Mutations in a minibinder against a bacterial ROK family protein

A methionine near the end of a helix offered a conspicuous nonpolar contact on the target, a bacterial ROK family protein, close to an open β-strand edge. All structures and binding effects described here came from computation rather than measurement.

Target sequence: MMQIDSKGEAVSERTRTATPRPATPEAVWQCLKKLFRMQAGYDRVSVGFPGVIQSGIVRTAPNLDGDWVGFPLQSEVEKLTHKPARVANDADIQGYGLVSGKGFEMVITLGTGMGAALFMNGVLIPNLELGHHPFRGEKTYEQCLGKKALEKHGVKKWNKYLHEAIVLLSAIFNFDRLYIGGGNAENVSFELPPNVILAHNIAGLTGGVKLWENQAL

Starting binder, 93 residues: DEDDVVEAEARILEIEELDENTVKVKALLILRDGDEERREEIEFNPDEDPPDGEYEIKLPELGYTVIEKRLVIHLDDDGFDLAGQHLRARRNN

Modelled complex:
């Protein structure tokens, strides 16, 4: 995930550690342990995960490897850190940081993959996996709008697909506002409807805080 | 009281591994109090004893008492993103 702050300054790639391949629970856990050691003096932990999380337990991990189903991520984080932890789908956490909290709001995040989240009056409807839903023929939203698609097809075609996706999502969900975030949001090059808002940075810190302040359904 | 609580972010800018067990972390501390925003670059080594106290040292120097630090990590398909820590602090009034 590439990050650019609100003043146009790029966040260094040095803060990002590559997900190991194969991305098994064991391999990923070792990377997480390293990251936790690199931080000091925290009282609570939030972790975003690229899959469905229910009651602190991984239910899906469609783009990772090995057997993640049933991995008790929240309790394992609490055992490692000795601190209270909450874990949630990564797009849900980022969405918390972007939405206004008023009305029916939808978030999509455009990076390596495509994340999505829904909120009603600031209350999260968790674990929407829209990116894996069919979009064009047999191709999913993620297959058309992810990083690989952007690299393969170029920015012009990617913008055409994004426009088509926004039309479809508007017709299906009838949200009051749609937020577009993620590292590739900067590549949007067409005029957006008034209720579609580009977020030029990912509000992951804020989203992690709001995960503790709000109950998910 | 909630009115006296302000929020700060410690965004990780750089992590440099100096050797197998030693790292140096560079972070941007962003403190927002009303209309005022203060930005401070800080460096620390989380493996030192005492562990870096720069968040808990810097904020008191600016007139705030740290209440809570919340660590946020994002894992996605390609990598792990150390978003940093979110800090809650109380104004020393």
């Amino acid at each position: 995930m590439m990050q650019i702050d609100s003043k146009g300054e790029a966040v260094s790639e040095r803060t990002r550690t590559a997900t190991p391949r194969p991305a098994t629970p064991e391999a990923v856990w070792q990377c997480l342990k390293k990251l936790f050691r690199m931080q000091a003096g925290y009282d609570r932990v939030s972790v975003g995960f690229p899959g469905v999380i229910q009651s602190g337990i991984v239910r899906t991990a469609p783009n990772l490897d090995g057997d993640w189903v049933g991995f008790p991520l929240q309790s394992e984080v609490e055992k490692l850190t000795h601190k209270p932890a909450r874990v949630a789908n990564d797009a849900d956490i980022q969405g918390y940081g972007l939405v206004s909290g008023k009305g029916f709001e939808m978030v999509i995040t455009l990076g390596t993959g495509m994340g999505a989240a829904l909120f009603m009056n600031g209350v999260l409807i968790p674990n929407l996996e829209l990116g894996h839903h069919p979009f064009r023929g047999e191709k999913t939203y993620e297959q058309c709008l992810g990083k690989k698609a952007l690299e393969k097809h170029g920015v012009k075609k990617w913008n055409k697909y994004l426009h088509e996706a926004i039309v479809l999502l508007s017709a299906i969900f009838n949200f009051d506002r749609l937020y577009i975030g993620g590292g590739n949001a900067e590549n949007v090059s067409f005029e957006l409807p008034p209720n579609v808002i580009l977020a030029h940075n990912i509000a992951g810190l804020t989203g992690g805080v709001k995960l503790w302040e709000n109950q998910a359904l | 009281d909630e009115d006296d609580v302000v929020e700060a972010e410690a965004r990780i800018l750089e992590i440099e591994e100096l050797d197998e067990n030693t790292v140096k972390v560079k972070a941007l501390l962003i403190l927002r109090d009303g209309d005022e925003e203060r930005r401070e670059e800080i460096e620390f080594n989380p493996d030192e004893d005492p562990p870096d106290g720069e968040y808990e040292i810097k904020l008191p120097e600016l007139g705030y008492t740290v209440i809570e630090k919340r660590l946020v990590i994002h894992l996605d398909d390609d990598g792990f993103d150390l978003a940093g820590q979110h800090l809650r602090a109380r104004r020393n009034n």

Binder residues 69–75 paired through backbone hydrogen bonds with target D43–G48, while binder I15 and P46 lay against that methionine, target M38. Each design mutated the best binder so far, called the template.

Design 1. With R39->E, E68->N, L71->Q and L82->H, predicted binding suffered greatly. No reliable complex emerged. In the template, binder E68 had formed a salt bridge with target R44, L71 had nestled among target F36, Q39, Y42 and V45, and L82 had touched target L35. Polar replacements may have suited these largely nonpolar surroundings poorly, although no mutation was isolated.

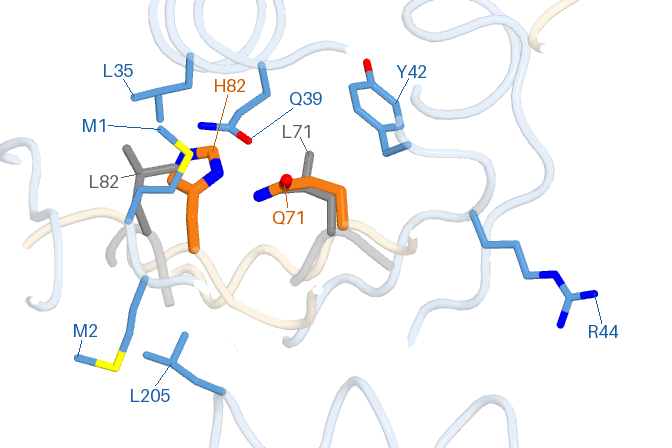
Binder L71->Q and L82->H (old side chains gray, new orange) with target L35, Q39, Y42 and L205 (blue). Each close-up shows one of several predicted models, with close polar atoms joined by dashes; a bond that most other predictions lack is treated as absent in the text.

Design 2. Against the template, N21->F, E37->W, V72->I and I73->E were predicted to give a poorer binder. Its placement was uncertain. Binder I73 had rested on target L35 and F36, where burying a carboxylate would probably be costly. V72->I, facing target L205 and G208, was chemically milder.

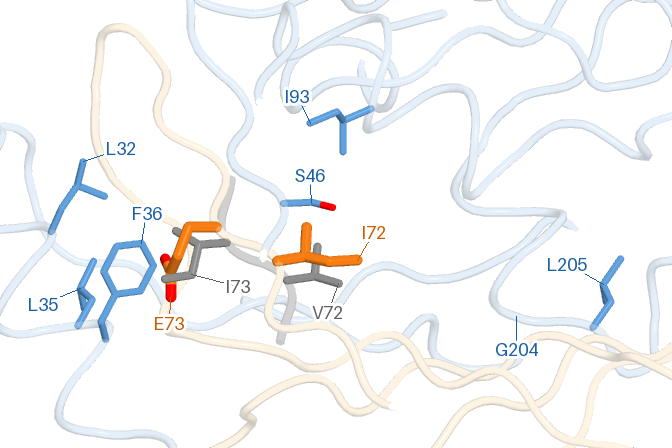
Binder I73->E and V72->I with target L35, F36 and L205.

Design 3. The L13->N, I73->S variant was expected to bind far less avidly than the template. It could not be positioned reliably. Binder L13 had only grazed target R14 and T15, so the likelier cause was serine's inability to cover target L35 and F36 as isoleucine had.

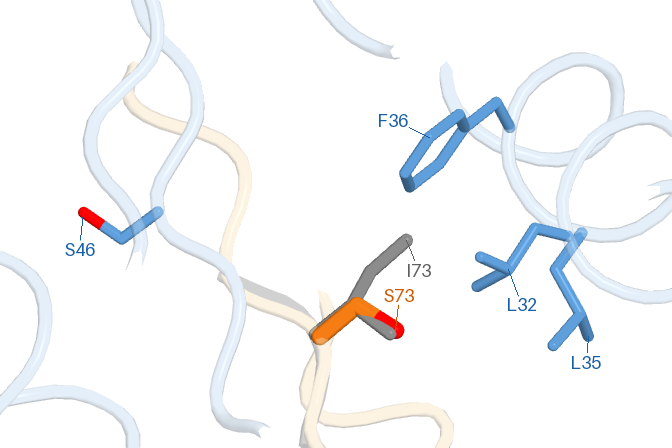
Binder I73->S with target L32, L35, F36 and S46.

Design 4. With K69->H and Q85->L, modelled binding fell sharply. No dependable arrangement was found. Binder K69 had hydrogen-bonded to the backbone of target G41, and Q85 to target Q39 and A40. Histidine's shorter reach and leucine's nonpolar side chain may have left this target loop without partners.

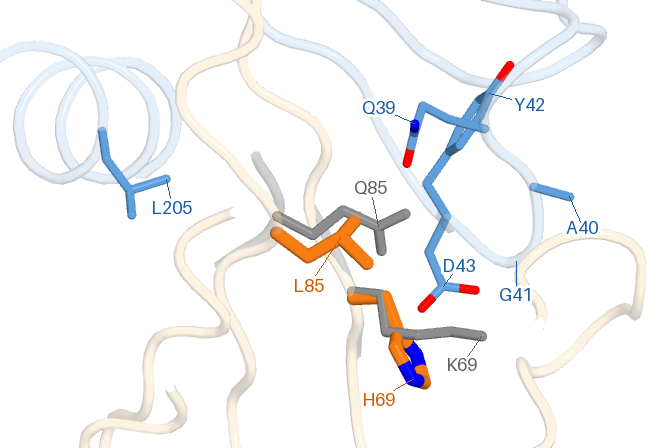
Binder K69->H and Q85->L with target Q39, A40, G41 and D43.

Design 5. K69->R and L71->A were predicted to make a better binder, which became the template. Binder R69 added a salt bridge to target D43 and a backbone hydrogen bond to target R44. A71 gave up target F36 and V45 but kept its strand pairing, and binder I73 now reached target L32. The smaller residue may have let the strand settle, though its effect could not be separated from the new charge pair.

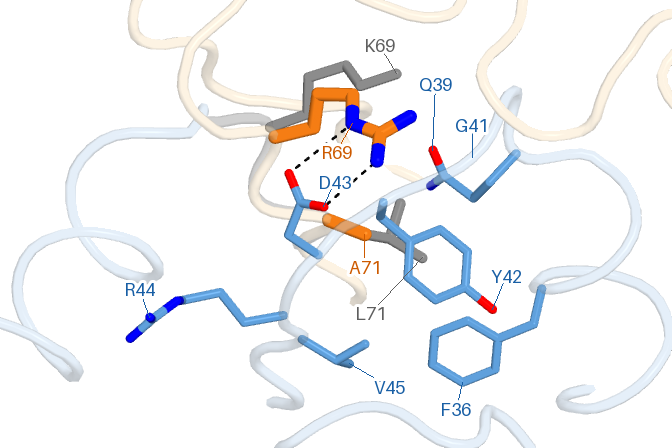
Binder L71->A and K69->R with target F36, Y42, D43 and R44.

Design 6. The variant carrying E9->R, E16->P, E17->Q and I73->F was expected to bind much less avidly. Its binding geometry was unresolved. Phenylalanine may have crowded the space binder I73 filled among target L32, L35 and F36. Alternatively, proline could have distorted the binder's first strand, or the salt bridge from binder E17 to target K34 could have been missed.

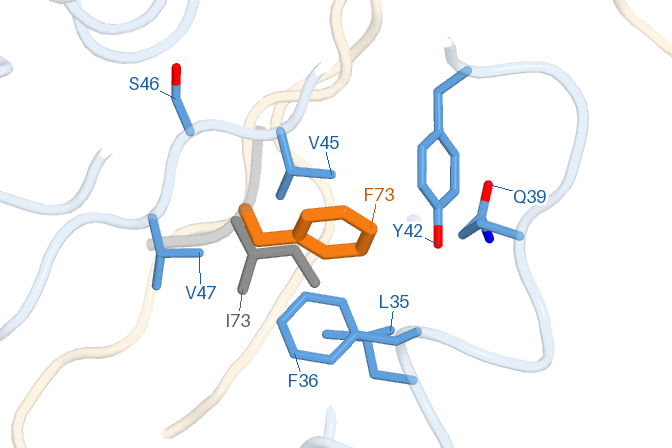
Binder I73->F with target L35, F36, V45 and V47.

Design 7. With R70->T and F80->Y, predicted binding improved, and both were retained. Binder R70 had held a positive charge beside target R44; threonine replaced that probable repulsion with a hydrogen bond and still touched target V209. Binder Y80 kept most of the phenylalanine's contacts, trading target L32 for packing against target T17 and P20. Either mutation could have contributed.

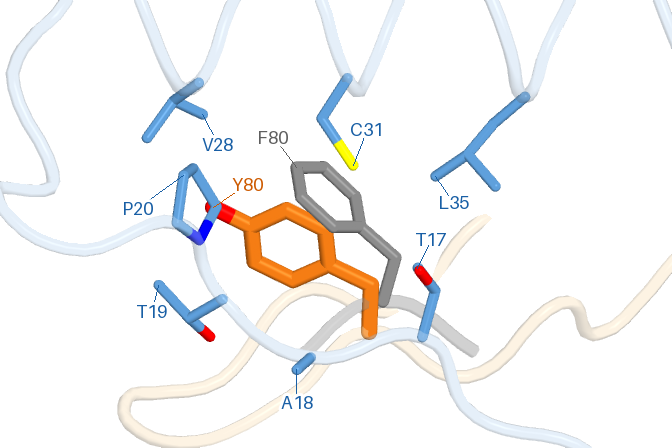
Binder F80->Y with target T17, P20, V28, C31 and L35.

Design 8. Relative to the template, L13->Y, V23->A, D47->L and G53->R were predicted to yield a better binder, and all were carried forward. Binder position 47 exchanged its salt bridge with target R37 for packing against target R37 and M38. Binder A23 and E17 also met target M38, and E17 took over the bridge. Binder R53 reached target A40, whereas Y13 only brushed target T15. Fuller enclosure of the methionine plausibly helped.

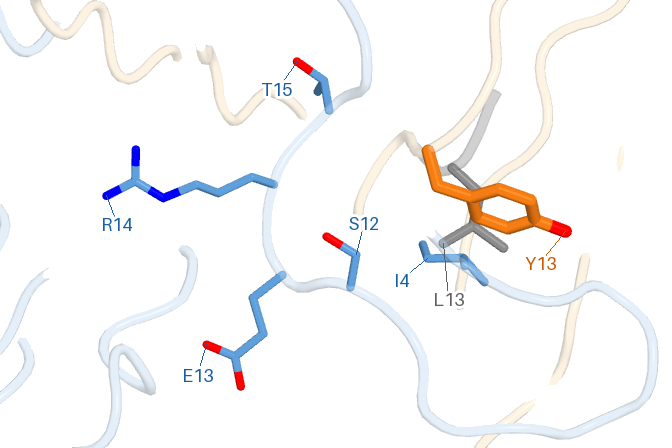
Binder L13->Y with target E13, R14 and T15.

Design 9. The Y13->Q, P46->L variant was expected to bind less avidly than the template. Binder Q13 gained hydrogen bonds to target S12 and T15. L46 touched target M38 as proline had, but binder A23 and V25 lost that contact, and E17 lost its bridge to target R37. Replacing the rigid proline may have unsettled this cluster.

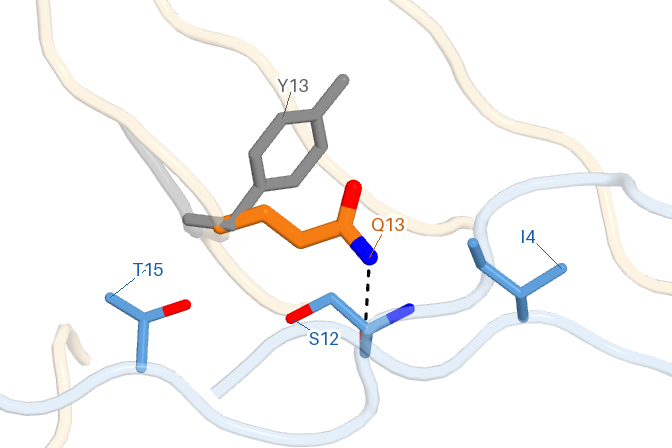
Binder Y13->Q with target I4, S12 and T15.

Design 10. With I12->S and G79->L, computed binding suffered. Binder I12 had leaned on target Q39, while serine merely skimmed target R14 and T15. Binder L79 met target R16 but lacked glycine's backbone-to-backbone pairing with target T19, and E9 lost hydrogen bonds to target L205 and T206. Reduced packing or a more constrained loop could have been responsible.

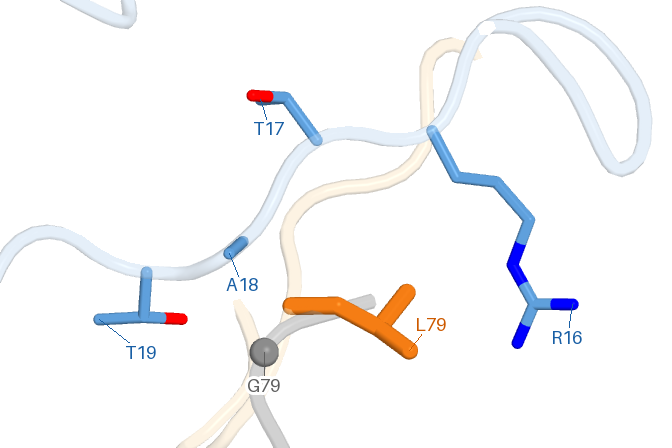
Binder G79->L with target R16, T17, A18 and T19.

Design 11. E9->I and E17->Y were predicted to leave the binder poorer than the template. Binder I9 touched target I202 and L205 but gave up the hydrogen bonds to target L205 and T206. Y17 stayed against target M38, without the salt bridges to target K34 and R37. Nonpolar contact apparently did not repay the lost carboxylate interactions.

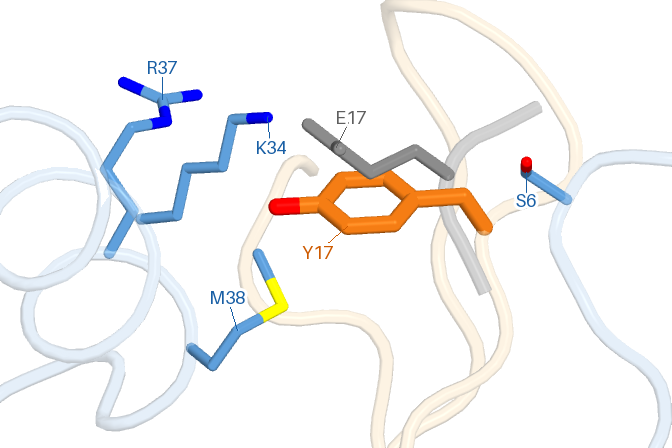
Binder E17->Y with target K34, R37 and M38.

Design 12. The variant with I12->S, A23->Y, E41->H and H74->K was expected to bind far less avidly. Binder H74 had hydrogen-bonded to target D90 and G204 and lain against target I93. Lysine kept none of this, despite a charge complementary to the aspartate. Binder Y23 contacted target K34 and M38, possibly displacing binder E17, which lost both salt bridges. Positions 12 and 41 also lost packing, so the damage may have been shared.

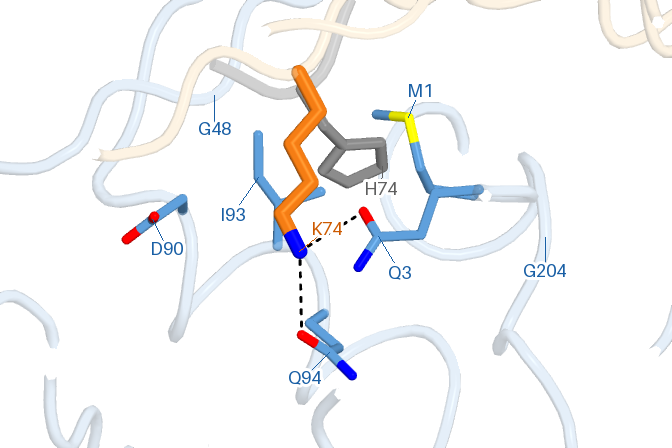
Binder H74->K with target G48, D90, I93 and G204.

Design 13. With R11->M and V25->M, predicted binding declined. Binder position 11 shifted from target L205 to A203, and binder E9 lost its hydrogen bond to the backbone of target L205. M25 touched target M38 just as valine had. These modest changes did not clearly explain the result.

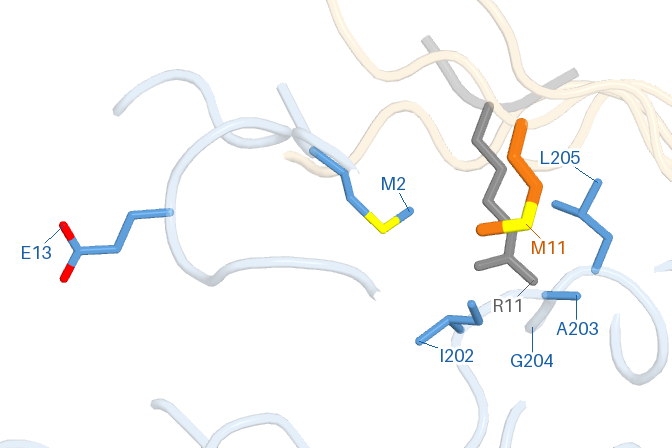
Binder R11->M with target A203, G204 and L205.

Design 14. Against the template, L75->Y and Q85->F were predicted to produce a weaker binder. Binder Y75 kept its backbone pairing with target G48 but left target L32 and V47 for V28 and P50, suggesting that the ring did not fit leucine's niche. Binder F85 spread over target Q39, A40 and Y42 at the price of a hydrogen bond to the A40 backbone.

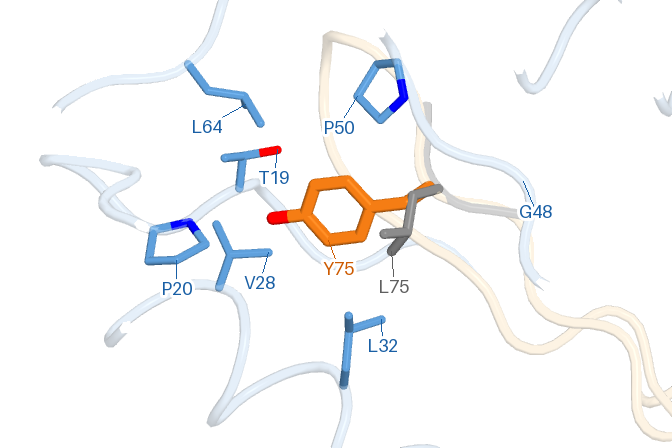
Binder L75->Y with target V28, L32, G48 and P50.

Design 15. The variant bearing Y13->Q, E41->M, T70->S and L82->R was expected to bind about as well as the template, which remained in place. Binder S70 lost target V209 but preserved the hydrogen bond to target R44. Binder position 82, by now facing target G204 and L205, moved to A203. M41 lost touch with target S6, and position 13 stayed marginal. The surrendered contacts seemed dispensable, unless opposing effects cancelled.

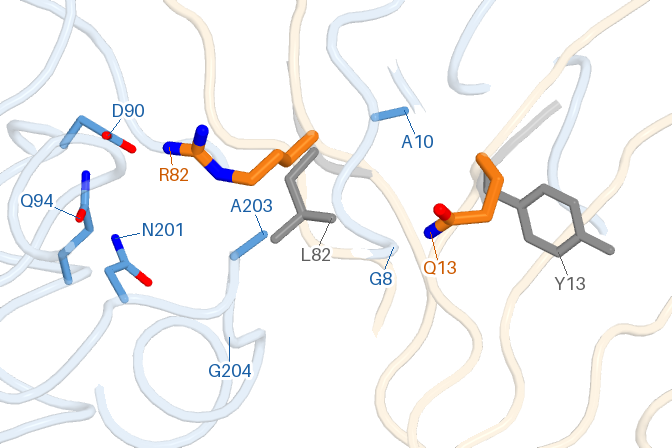
Binder L82->R and Y13->Q with target A10, A203 and G204.

Design 16. With R69->H and T70->A, modelled binding weakened. Binder H69 still contacted target G41 and Y42 but lost the salt bridge to target D43 and the backbone pairing with target R44. Unlike threonine or serine, A70 had no hydroxyl to offer that arginine. Either polar loss could have mattered.

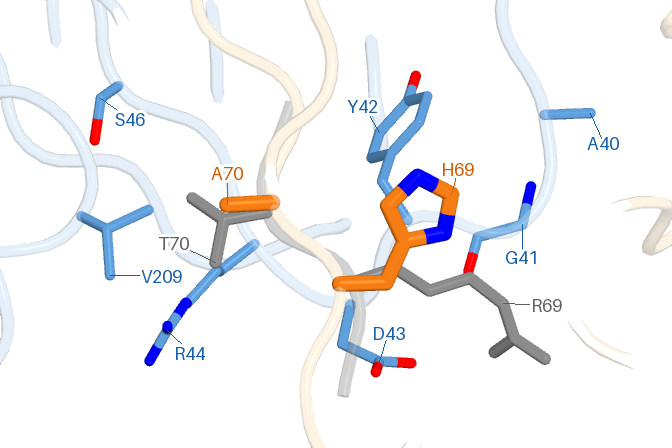
Binder R69->H and T70->A with target G41, Y42, D43 and R44.

The best overall was design 8, predicted to bind far better than the starting binder, with a confidently modelled interface. It carried L13->Y, V23->A, D47->L, G53->R, K69->R, R70->T, L71->A and F80->Y.

Final sequence: DEDDVVEAEARIYEIEELDENTAKVKALLILRDGDEERREEIEFNPLEDPPDREYEIKLPELGYTVIERTAVIHLDDDGYDLAGQHLRARRNN

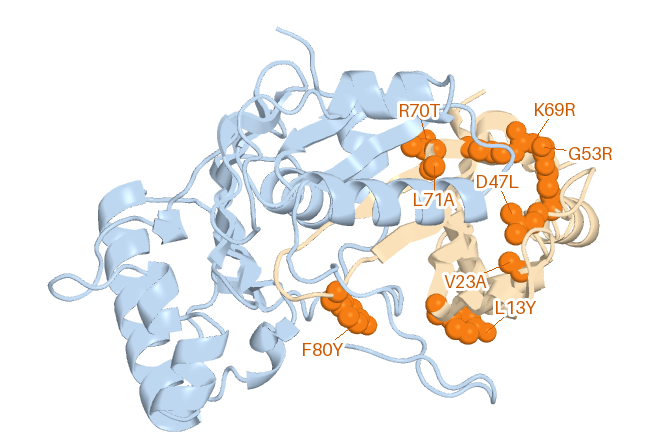
The final complex, with the target pale blue, the binder pale orange and side chains that differ from the start as orange spheres.

The predictions favored a binder strand paired with target D43–G48, although side-chain preferences had to be inferred from grouped mutations. Along it, they favored arginine at 69 for target D43, a small hydroxyl residue at 70 for target R44, and alanine at 71. Isoleucine at 73 and leucine at 75 suited the nonpolar surface around target L32, and histidine at 74 suited target D90. Around target M38, they favored nonpolar binder residues I15, A23, V25, P46 and L47, with E17 bridging target K34 and R37. Binder E9 and Q85 supplied flanking hydrogen bonds. The predictions argued against charged, small polar or aromatic residues at 73, histidine at 69, glutamine at 71, lysine at 74, tyrosine at 23 or 75, and exchanging the polar partners at 9, 17 and 85 for nonpolar bulk.